Scientist: The target is an SRPBCC domain-containing protein from Rhizobium, and the binder is a nanobody, each numbered sequentially.

Target: MTRISERMSAIAFDRSFKHPLEKVFAAFSQENKKAQWFTGSVDARVQERKVDCRTGGSEILDLRWASGTVTRFEARYHRVEEGARIVYSYDLFIDGALFSTSLADVAFKSDEQGTLVSFAETTAYFTDTDLGNMTDSRLHGTKAQYDMLAMLLDGKPVASQIDDCH

Starting nanobody: QVQLQESGGGLVQPGGSLRLSCSASGSTFNIQVMGWYRQALGKQRELVANISRGGKIRYIDSVKGRFTISRDNAKNMVYLQMNSLKPEDTAVYFCNAAELIFSGPPGEKAYWGQGTQVTVSS

In silico complex, binder last:
């Protein structure tokens, strides 16, 4: 985790999955697979979802939460290299207000135990908030989401609820 | 990680007033929404009012004009001013907080207080 400025930061991590590269990559690139791990909790209502994971494609995930909060993820895929790398940017809106803009780089490599995924993301924030805690929350939340992906790939029961990842 | 502490409940006559307070402590930086739910004996817990960090407010219809929710973001406090209380408002009132868990799409985690009894009786 790296702080770049007062309102901009970066997170990065590596994650190994005990599965073939093609299977892991498909979980990012195919809407029906991505929807199983890249989603809201059981108490969230999906208002819009689109995944077009290709160079020049886009992605939308719009969720209404039990609290009444609406979050919207709007992404543009800048490069999708089959079996190798996905580079995308996205805006995150909370209740219609732009909260943050991010650039993410996800790399895939075969290793002895399956697939190594290397994730890096830089984010600019548009709110007056504690940058350190916000960045830590995003790192923790993204890692938790990759845990859900691992459960899906392992064929284990997957709760479609991020709040159950404690 | 987040703990909620209510205060201000009690017994009042119809037409009376009470003010509920709730403080949030712990890892409170990502709490987006705070509010109040209530549960009357034998009924389901229902939203009463909530307020976002940005000031977006919701009330259920039966309390509009009588209850006022407010929030102090700096102190992580939420308040419910309850005026013109009716016997139908009798319930255990629970403080609630919703934390955004930031990831690609955000997650939301709810936290609950222990509850404070409000009793409105003649």
């Amino acid at each position: 985790m790296t702080r770049i400025s007062e309102r901009m930061s970066a997170i990065a991590f590596d994650r190994s999955f005990k599965h073939p590269l093609e299977k892991v990559f498909a979980a990012f690139s195919q809407e029906n697979k991505k929807a199983q791990w890249f989603t809201g909790s059981v108490d969230a209502r999906v208002q819009e979802r689109k995944v077009d994971c290709r160079t020049g494609g886009s992605e939308i995930l719009d969720l209404r939460w039990a609290s009444g909060t609406v979050t919207r993820f709007e992404a543009r895929y800048h490069r999708v290299e089959e079996g190798a790398r996905i580079v995308y940017s996205y805006d995150l809106f909370i209740d219609g207000a732009l909260f943050s803009t991010s650039l993410a780089d996800v790399a895939f490599k075969s290793d002895e135990q399956g697939t190594l995924v290397s994730f890096a993301e830089t984010t600019a924030y548009f709110t007056d908030t504690d940058l350190g805690n916000m960045t830590d929350s995003r790192l923790h939340g993204t890692k938790a989401q990759y845990d859900m992906l691992a459960m899906l790939l392992d064929g284990k029961p997957v709760a479609s609820q991020i709040d159950d990842c404690h | 990680q987040v703990q909620l502490q209510e205060s201000g409940g009690g017994l009042v006559q119809p037409g009376g007033s009470l003010r509920l307070s709730c403080s949030a402590s712990g890892s409170t930086f990502n709490i987006q929404v705070m509010g109040w739910y209530r549960q009357a004996l034998g009924k389901q817990r229902e939203l009463v009012a909530n307020i976002s960090r940005g000031g977006k407010i919701r009330y259920i219809d039966s309390v509009k004009g009588r209850f006022t929710i407010s929030r102090d973001n700096a102190k992580n406090m939420v308040y419910l001013q309850m005026n013109s209380l009716k016997p139908e408002d009798t319930a255990v009132y629970f403080c609630n907080a919703a934390e955004l868990i930031f990831s690609g799409p955000p997650g939301e985690k709810a936290y609950w207080g222990q509850g404070t009894q409000v009793t409105v009786s003649s």

Where is the site?

Colleague: It spans target strands bearing W65, L92 and F99, neighboring loops, and a helix carrying S137 and Q145. These structures are modeled, so every effect on binding is a prediction.

Scientist: What about F to R at position 29 and V to L at position 33, both in CDR1?

Colleague: F29 lies against target D130 and N133, and V33 against target S67. Predicted affinity decreases, so the starting design remains the parent. Arginine meets target G132 instead, and leucine only grazes S67 and T69. Poorer packing at either position could be responsible.

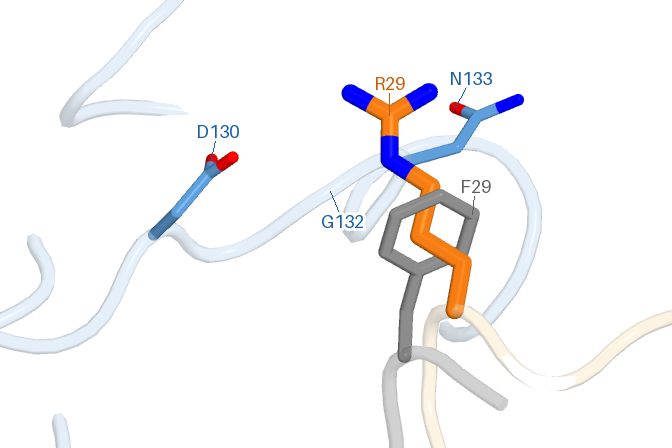
F to R at position 29 near target D130, G132 and N133, with the old side chain gray, the new orange and target residues blue. Throughout, dashed lines are the polar contacts of just the one model drawn; the text follows the consensus of the predictions, so the two can differ.

Scientist: And K to R at position 56 in CDR2, with F to L at position 102 in CDR3?

Colleague: K56 forms a salt bridge with target D95 and hydrogen-bonds to G68's backbone, but sits near positively charged R64. F102 contacts target L92, I94, F99, M134, S137 and R138. The pair is predicted to be advantageous and becomes the parent. Arginine keeps the bridge, bonds to target T69 and avoids R64, perhaps easing repulsion. Leucine gives up L92 and I94. Either replacement could explain the gain.

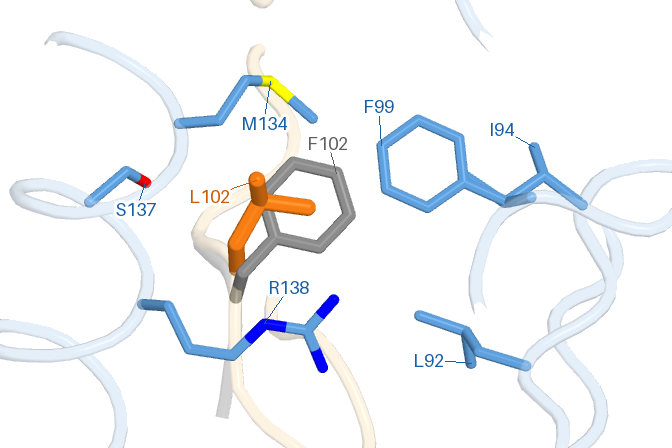
F to L at position 102, with target L92, I94, F99 and M134.

Scientist: What does V to T at position 33 do?

Colleague: Valine rests against target S67. The replacement is predicted to be tolerated, and the parent stays. Similarly shaped threonine keeps that contact and hydrogen-bonds to target T69, perhaps only repaying the cost of shedding water.

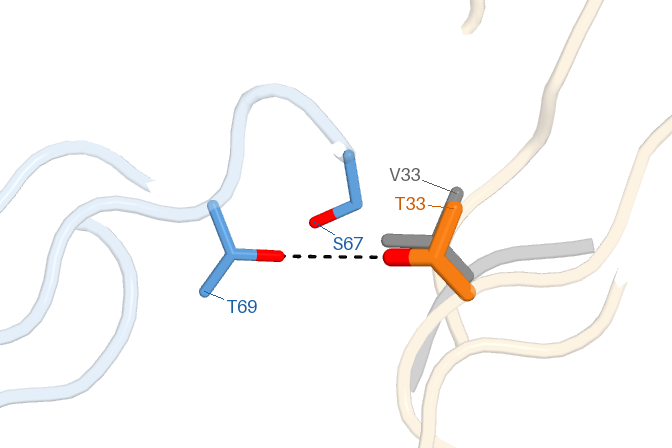
V to T at position 33, with target S67 and T69.

Scientist: How about V to N at position 33 with G to Y at position 104?

Colleague: V33 contacts target S67, while G104 in CDR3 brushes target F38, F73, Y90 and Q145. The predicted loss is large, and both are dropped. Asparagine trades S67 for a bond to T69. Tyrosine reaches target W37 and Y88, but CDR3 loses hydrogen bonds to target Q145. The ring may displace the loop, though asparagine could contribute too.

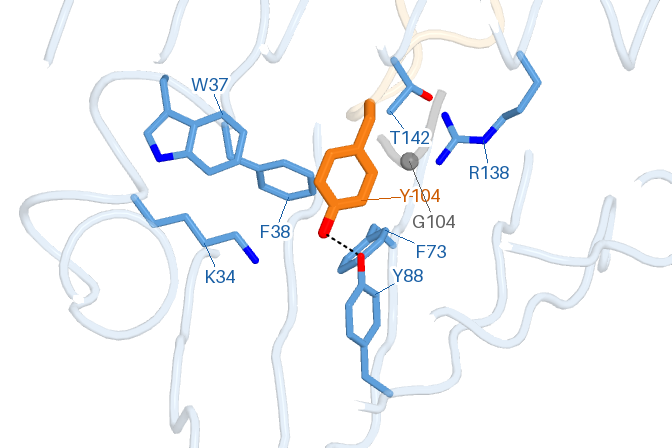
G to Y at position 104, with target W37, F38, F73 and Y88.

Scientist: Staying in CDR3, what about P to G at position 106 and G to Q at position 107?

Colleague: P106 sits against target T71 and L92, and G107 skims target W65. This variant is more likely to bind, by the model, and becomes the parent. The new residues make only light contact, but binder L100 gains target T71, and binder E108 bonds to target A66's backbone. Removing proline may let the loop settle differently, although neither replacement is isolated.

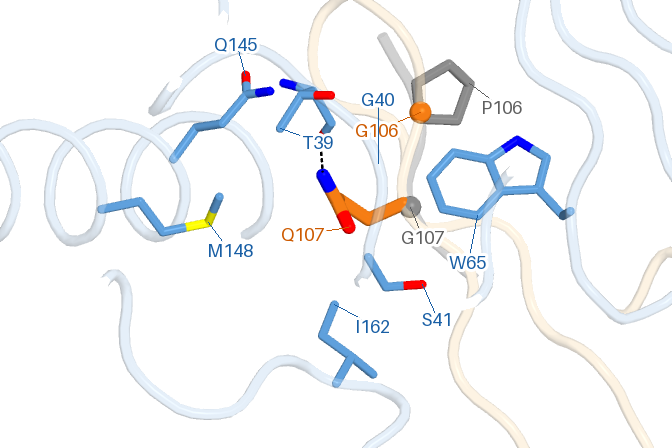
P to G at position 106 and G to Q at position 107, with target T39, W65 and Q145.

Scientist: What happens with L to S at position 102?

Colleague: Leucine leans on target F99. The change is predicted to be harmless, but is not kept. Serine still touches F99 and hydrogen-bonds to target R138, which may offset the smaller hydrophobic surface.

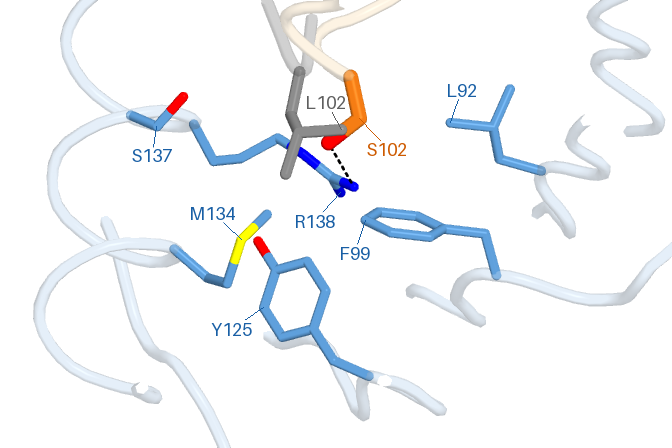
L to S at position 102, with target F99 and R138.

Scientist: And I to A at position 101?

Colleague: Isoleucine only grazes target S137 and G141. Predicted affinity is essentially unchanged, so the parent stands. Alanine still brushes S137, suggesting the larger side chain adds little.

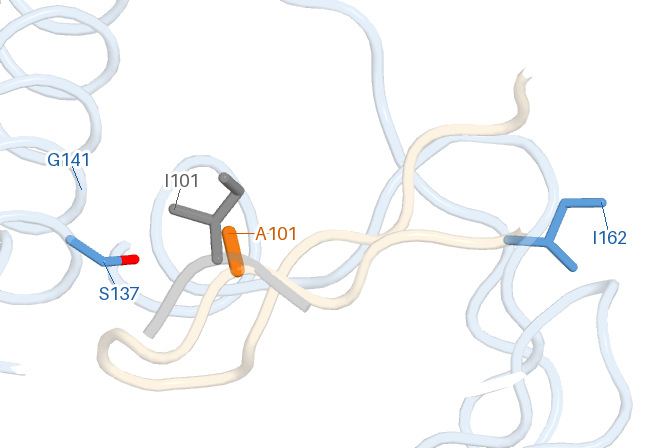
I to A at position 101, with target S137, G141 and I162.

Scientist: What of R to T at position 56 with G to I at position 104?

Colleague: R56 pairs with target D95, and G104 lightly touches target F38, F73 and L92. Together they are predicted to be damaging, and neither is kept. Threonine makes no lasting contact, while isoleucine presses into the target's aromatic cluster. The missing salt bridge, crowding or both could be responsible.

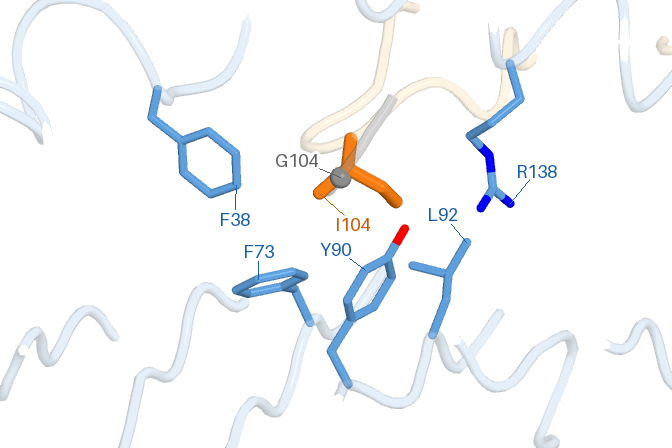
G to I at position 104, with target F38, F73, Y90 and L92.

Scientist: How does G to S at position 106 fare with E to V at position 108?

Colleague: G106 skims target W65. E108 lies against W65 and hydrogen-bonds to target S67's side chain and the A66 and S67 backbone. Predicted affinity decreases sharply, so the parent stays. Serine reaches target L92 and valine meets W65 and T69, but the pose shifts and binder R56 loses its salt bridge. Valine's side chain cannot hydrogen-bond, which may remove an anchor.

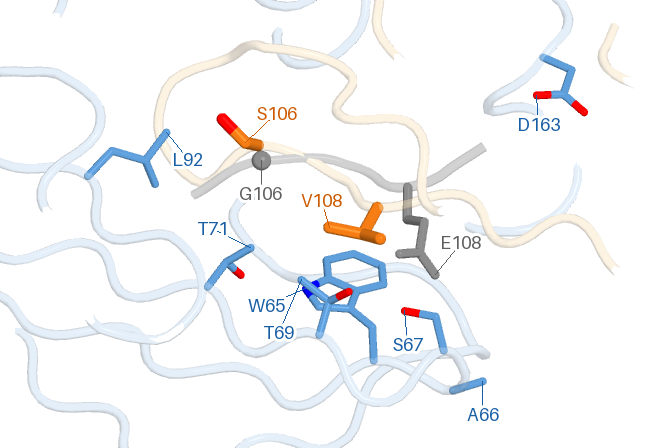
G to S at position 106 and E to V at position 108, with target W65, A66, S67 and L92.

Scientist: And E to L at position 108 alone?

Colleague: Glutamate again starts against target W65, bonded to A66 and S67. This is predicted to be very harmful and is discarded. Leucine contacts target W65, T69 and T71, but hydrophobic packing apparently cannot replace the carboxylate's hydrogen bonds.

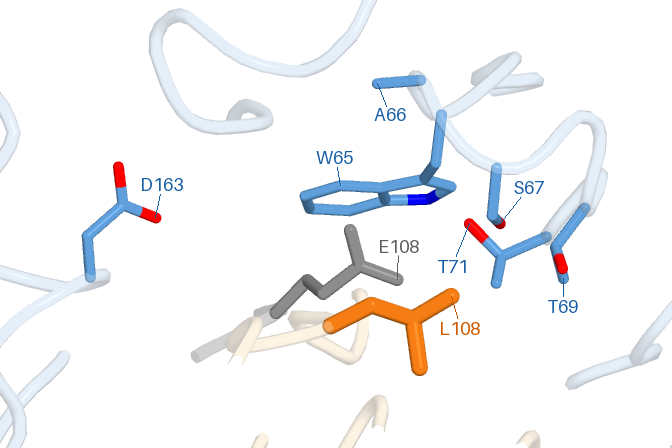
E to L at position 108, with target W65, A66, S67 and T69.

Scientist: What about L to F at position 102 with Q to E at position 107?

Colleague: L102 contacts target F99, and Q107 brushes target W65 and Q145. The variant is less likely to bind, by the model, and is set aside. Phenylalanine adds target T71, L92 and I94, while glutamate only grazes W65. The contacts do not clearly explain the loss.

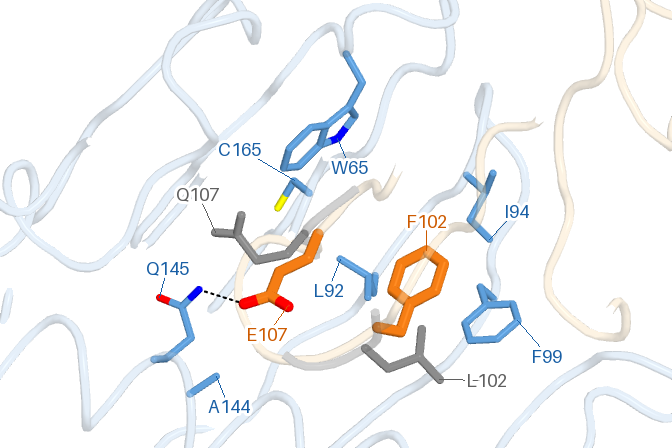
L to F at position 102 and Q to E at position 107, with target W65, L92, I94 and F99.

Scientist: Suppose we make F to L at position 29 and G to A at position 106?

Colleague: F29 covers target T129, N133, M134 and S137, while G106 skims target W65. The pair is predicted to be tolerated, leaving the parent unchanged. Leucine retains only N133, and alanine gains target T71 and L92, so the effects may cancel.

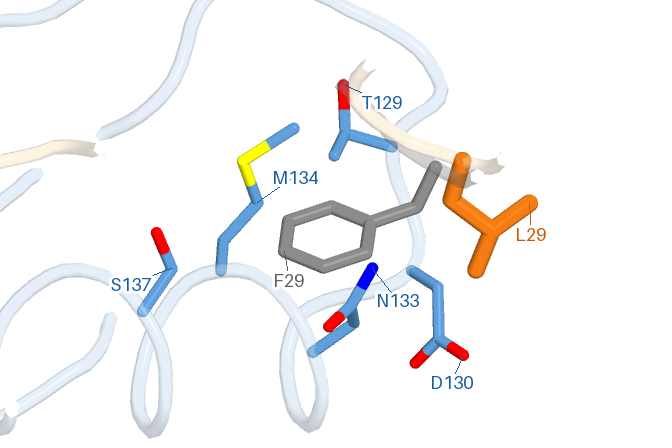
F to L at position 29, with target T129, N133, M134 and S137.

Scientist: What does S to G at position 103 do?

Colleague: Serine lies against G141 and T142 on the target helix. Predicted affinity increases, and this becomes the parent. Glycine's backbone hydrogen-bonds to target Q145, binder L102 regains packing with target S137, and binder P105 reaches target L63. Removing the side chain probably lets the loop fit the helix better.

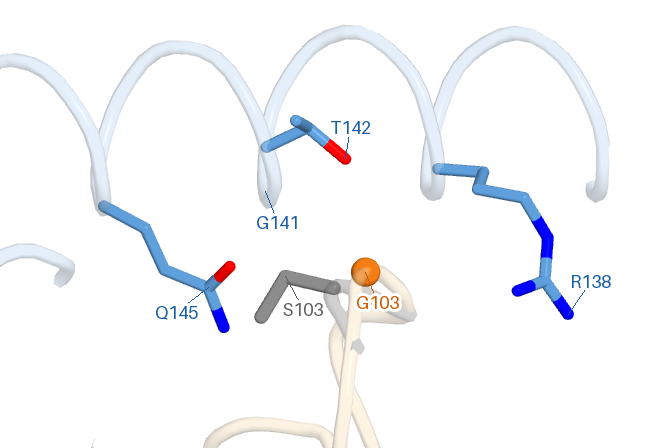
S to G at position 103, with target G141, T142 and Q145.

Scientist: And L to H at position 100 with G to S at position 103?

Colleague: L100 contacts target T71 and I94, and G103 bonds to target Q145. The result is a predicted loss, so the parent holds. Histidine trades I94 for target W65. Serine bonds to target R138 and T142, but binder L102 loses target M134 and S137. Undoing the glycine plausibly costs something, while histidine's share is unclear.

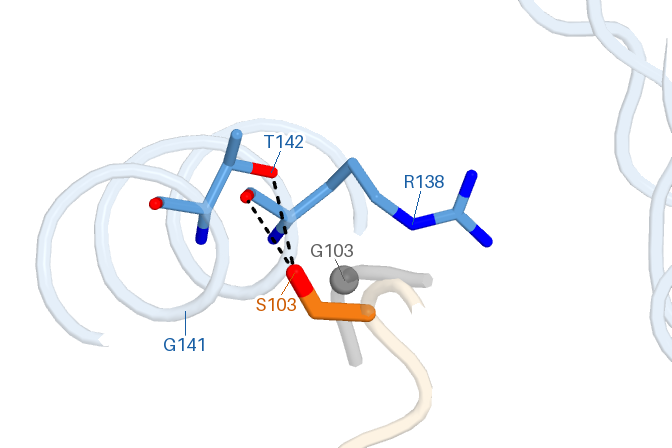
G to S at position 103, with target R138, G141 and T142.

Scientist: How about G to A at position 104 with E to D at position 108?

Colleague: G104 brushes target F38, F73, Y90, L92 and Q145, while E108 engages target W65, A66 and S67. The pair is predicted to be severely damaging and is dropped. Alanine presses on F73 and Y90. Aspartate keeps S67 but loses A66, and binder N50, P105 and Q107 lose hydrogen bonds. Shorter reach, crowding or both may disturb the fit.

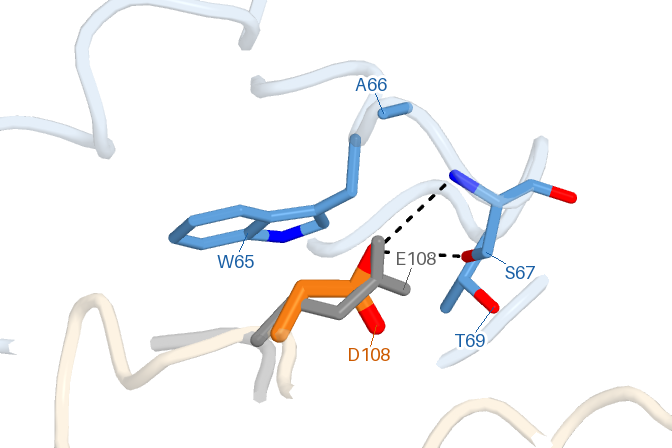
E to D at position 108, with target W65, A66 and S67.

Scientist: Which design is best overall?

Colleague: The one combining R56, L102, G103, G106 and Q107. It is far more likely to bind than the start, by the model, and its predicted interface is confident.

Final nanobody: QVQLQESGGGLVQPGGSLRLSCSASGSTFNIQVMGWYRQALGKQRELVANISRGGRIRYIDSVKGRFTISRDNAKNMVYLQMNSLKPEDTAVYFCNAAELILGGPGQEKAYWGQGTQVTVSS

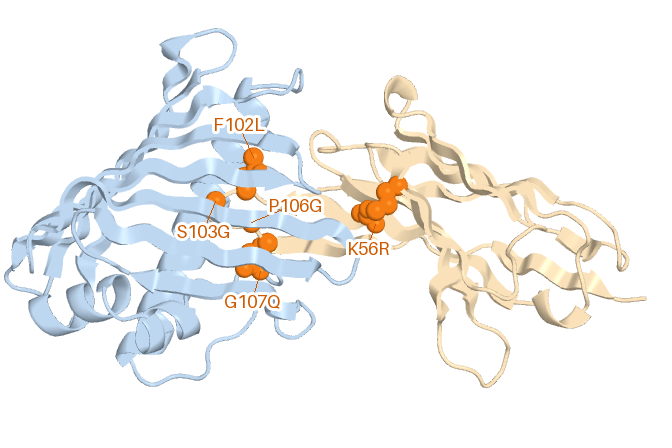
The whole final complex, with the target pale blue, the binder pale orange and side chains differing from the start as orange spheres.

Scientist: So what does this target want?

Colleague: CDR3 carries most of the interface. The predictions most clearly favor glutamate at 108, bonding to target A66 and S67, and glycine at 103 beside the helix. The favored design also has hydrophobic L100 and P105 against the target's strands, a small residue at 106, Q107 bonding to target T39, and positively charged R56 facing target D95. Position 101 accepts alanine, and 102 accepts leucine or serine.

The predictions argue against hydrophobic replacements at 108. They also favor keeping glycine at 104, although every replacement there comes with a second change. Extra contacts alone are no reason to add bulk.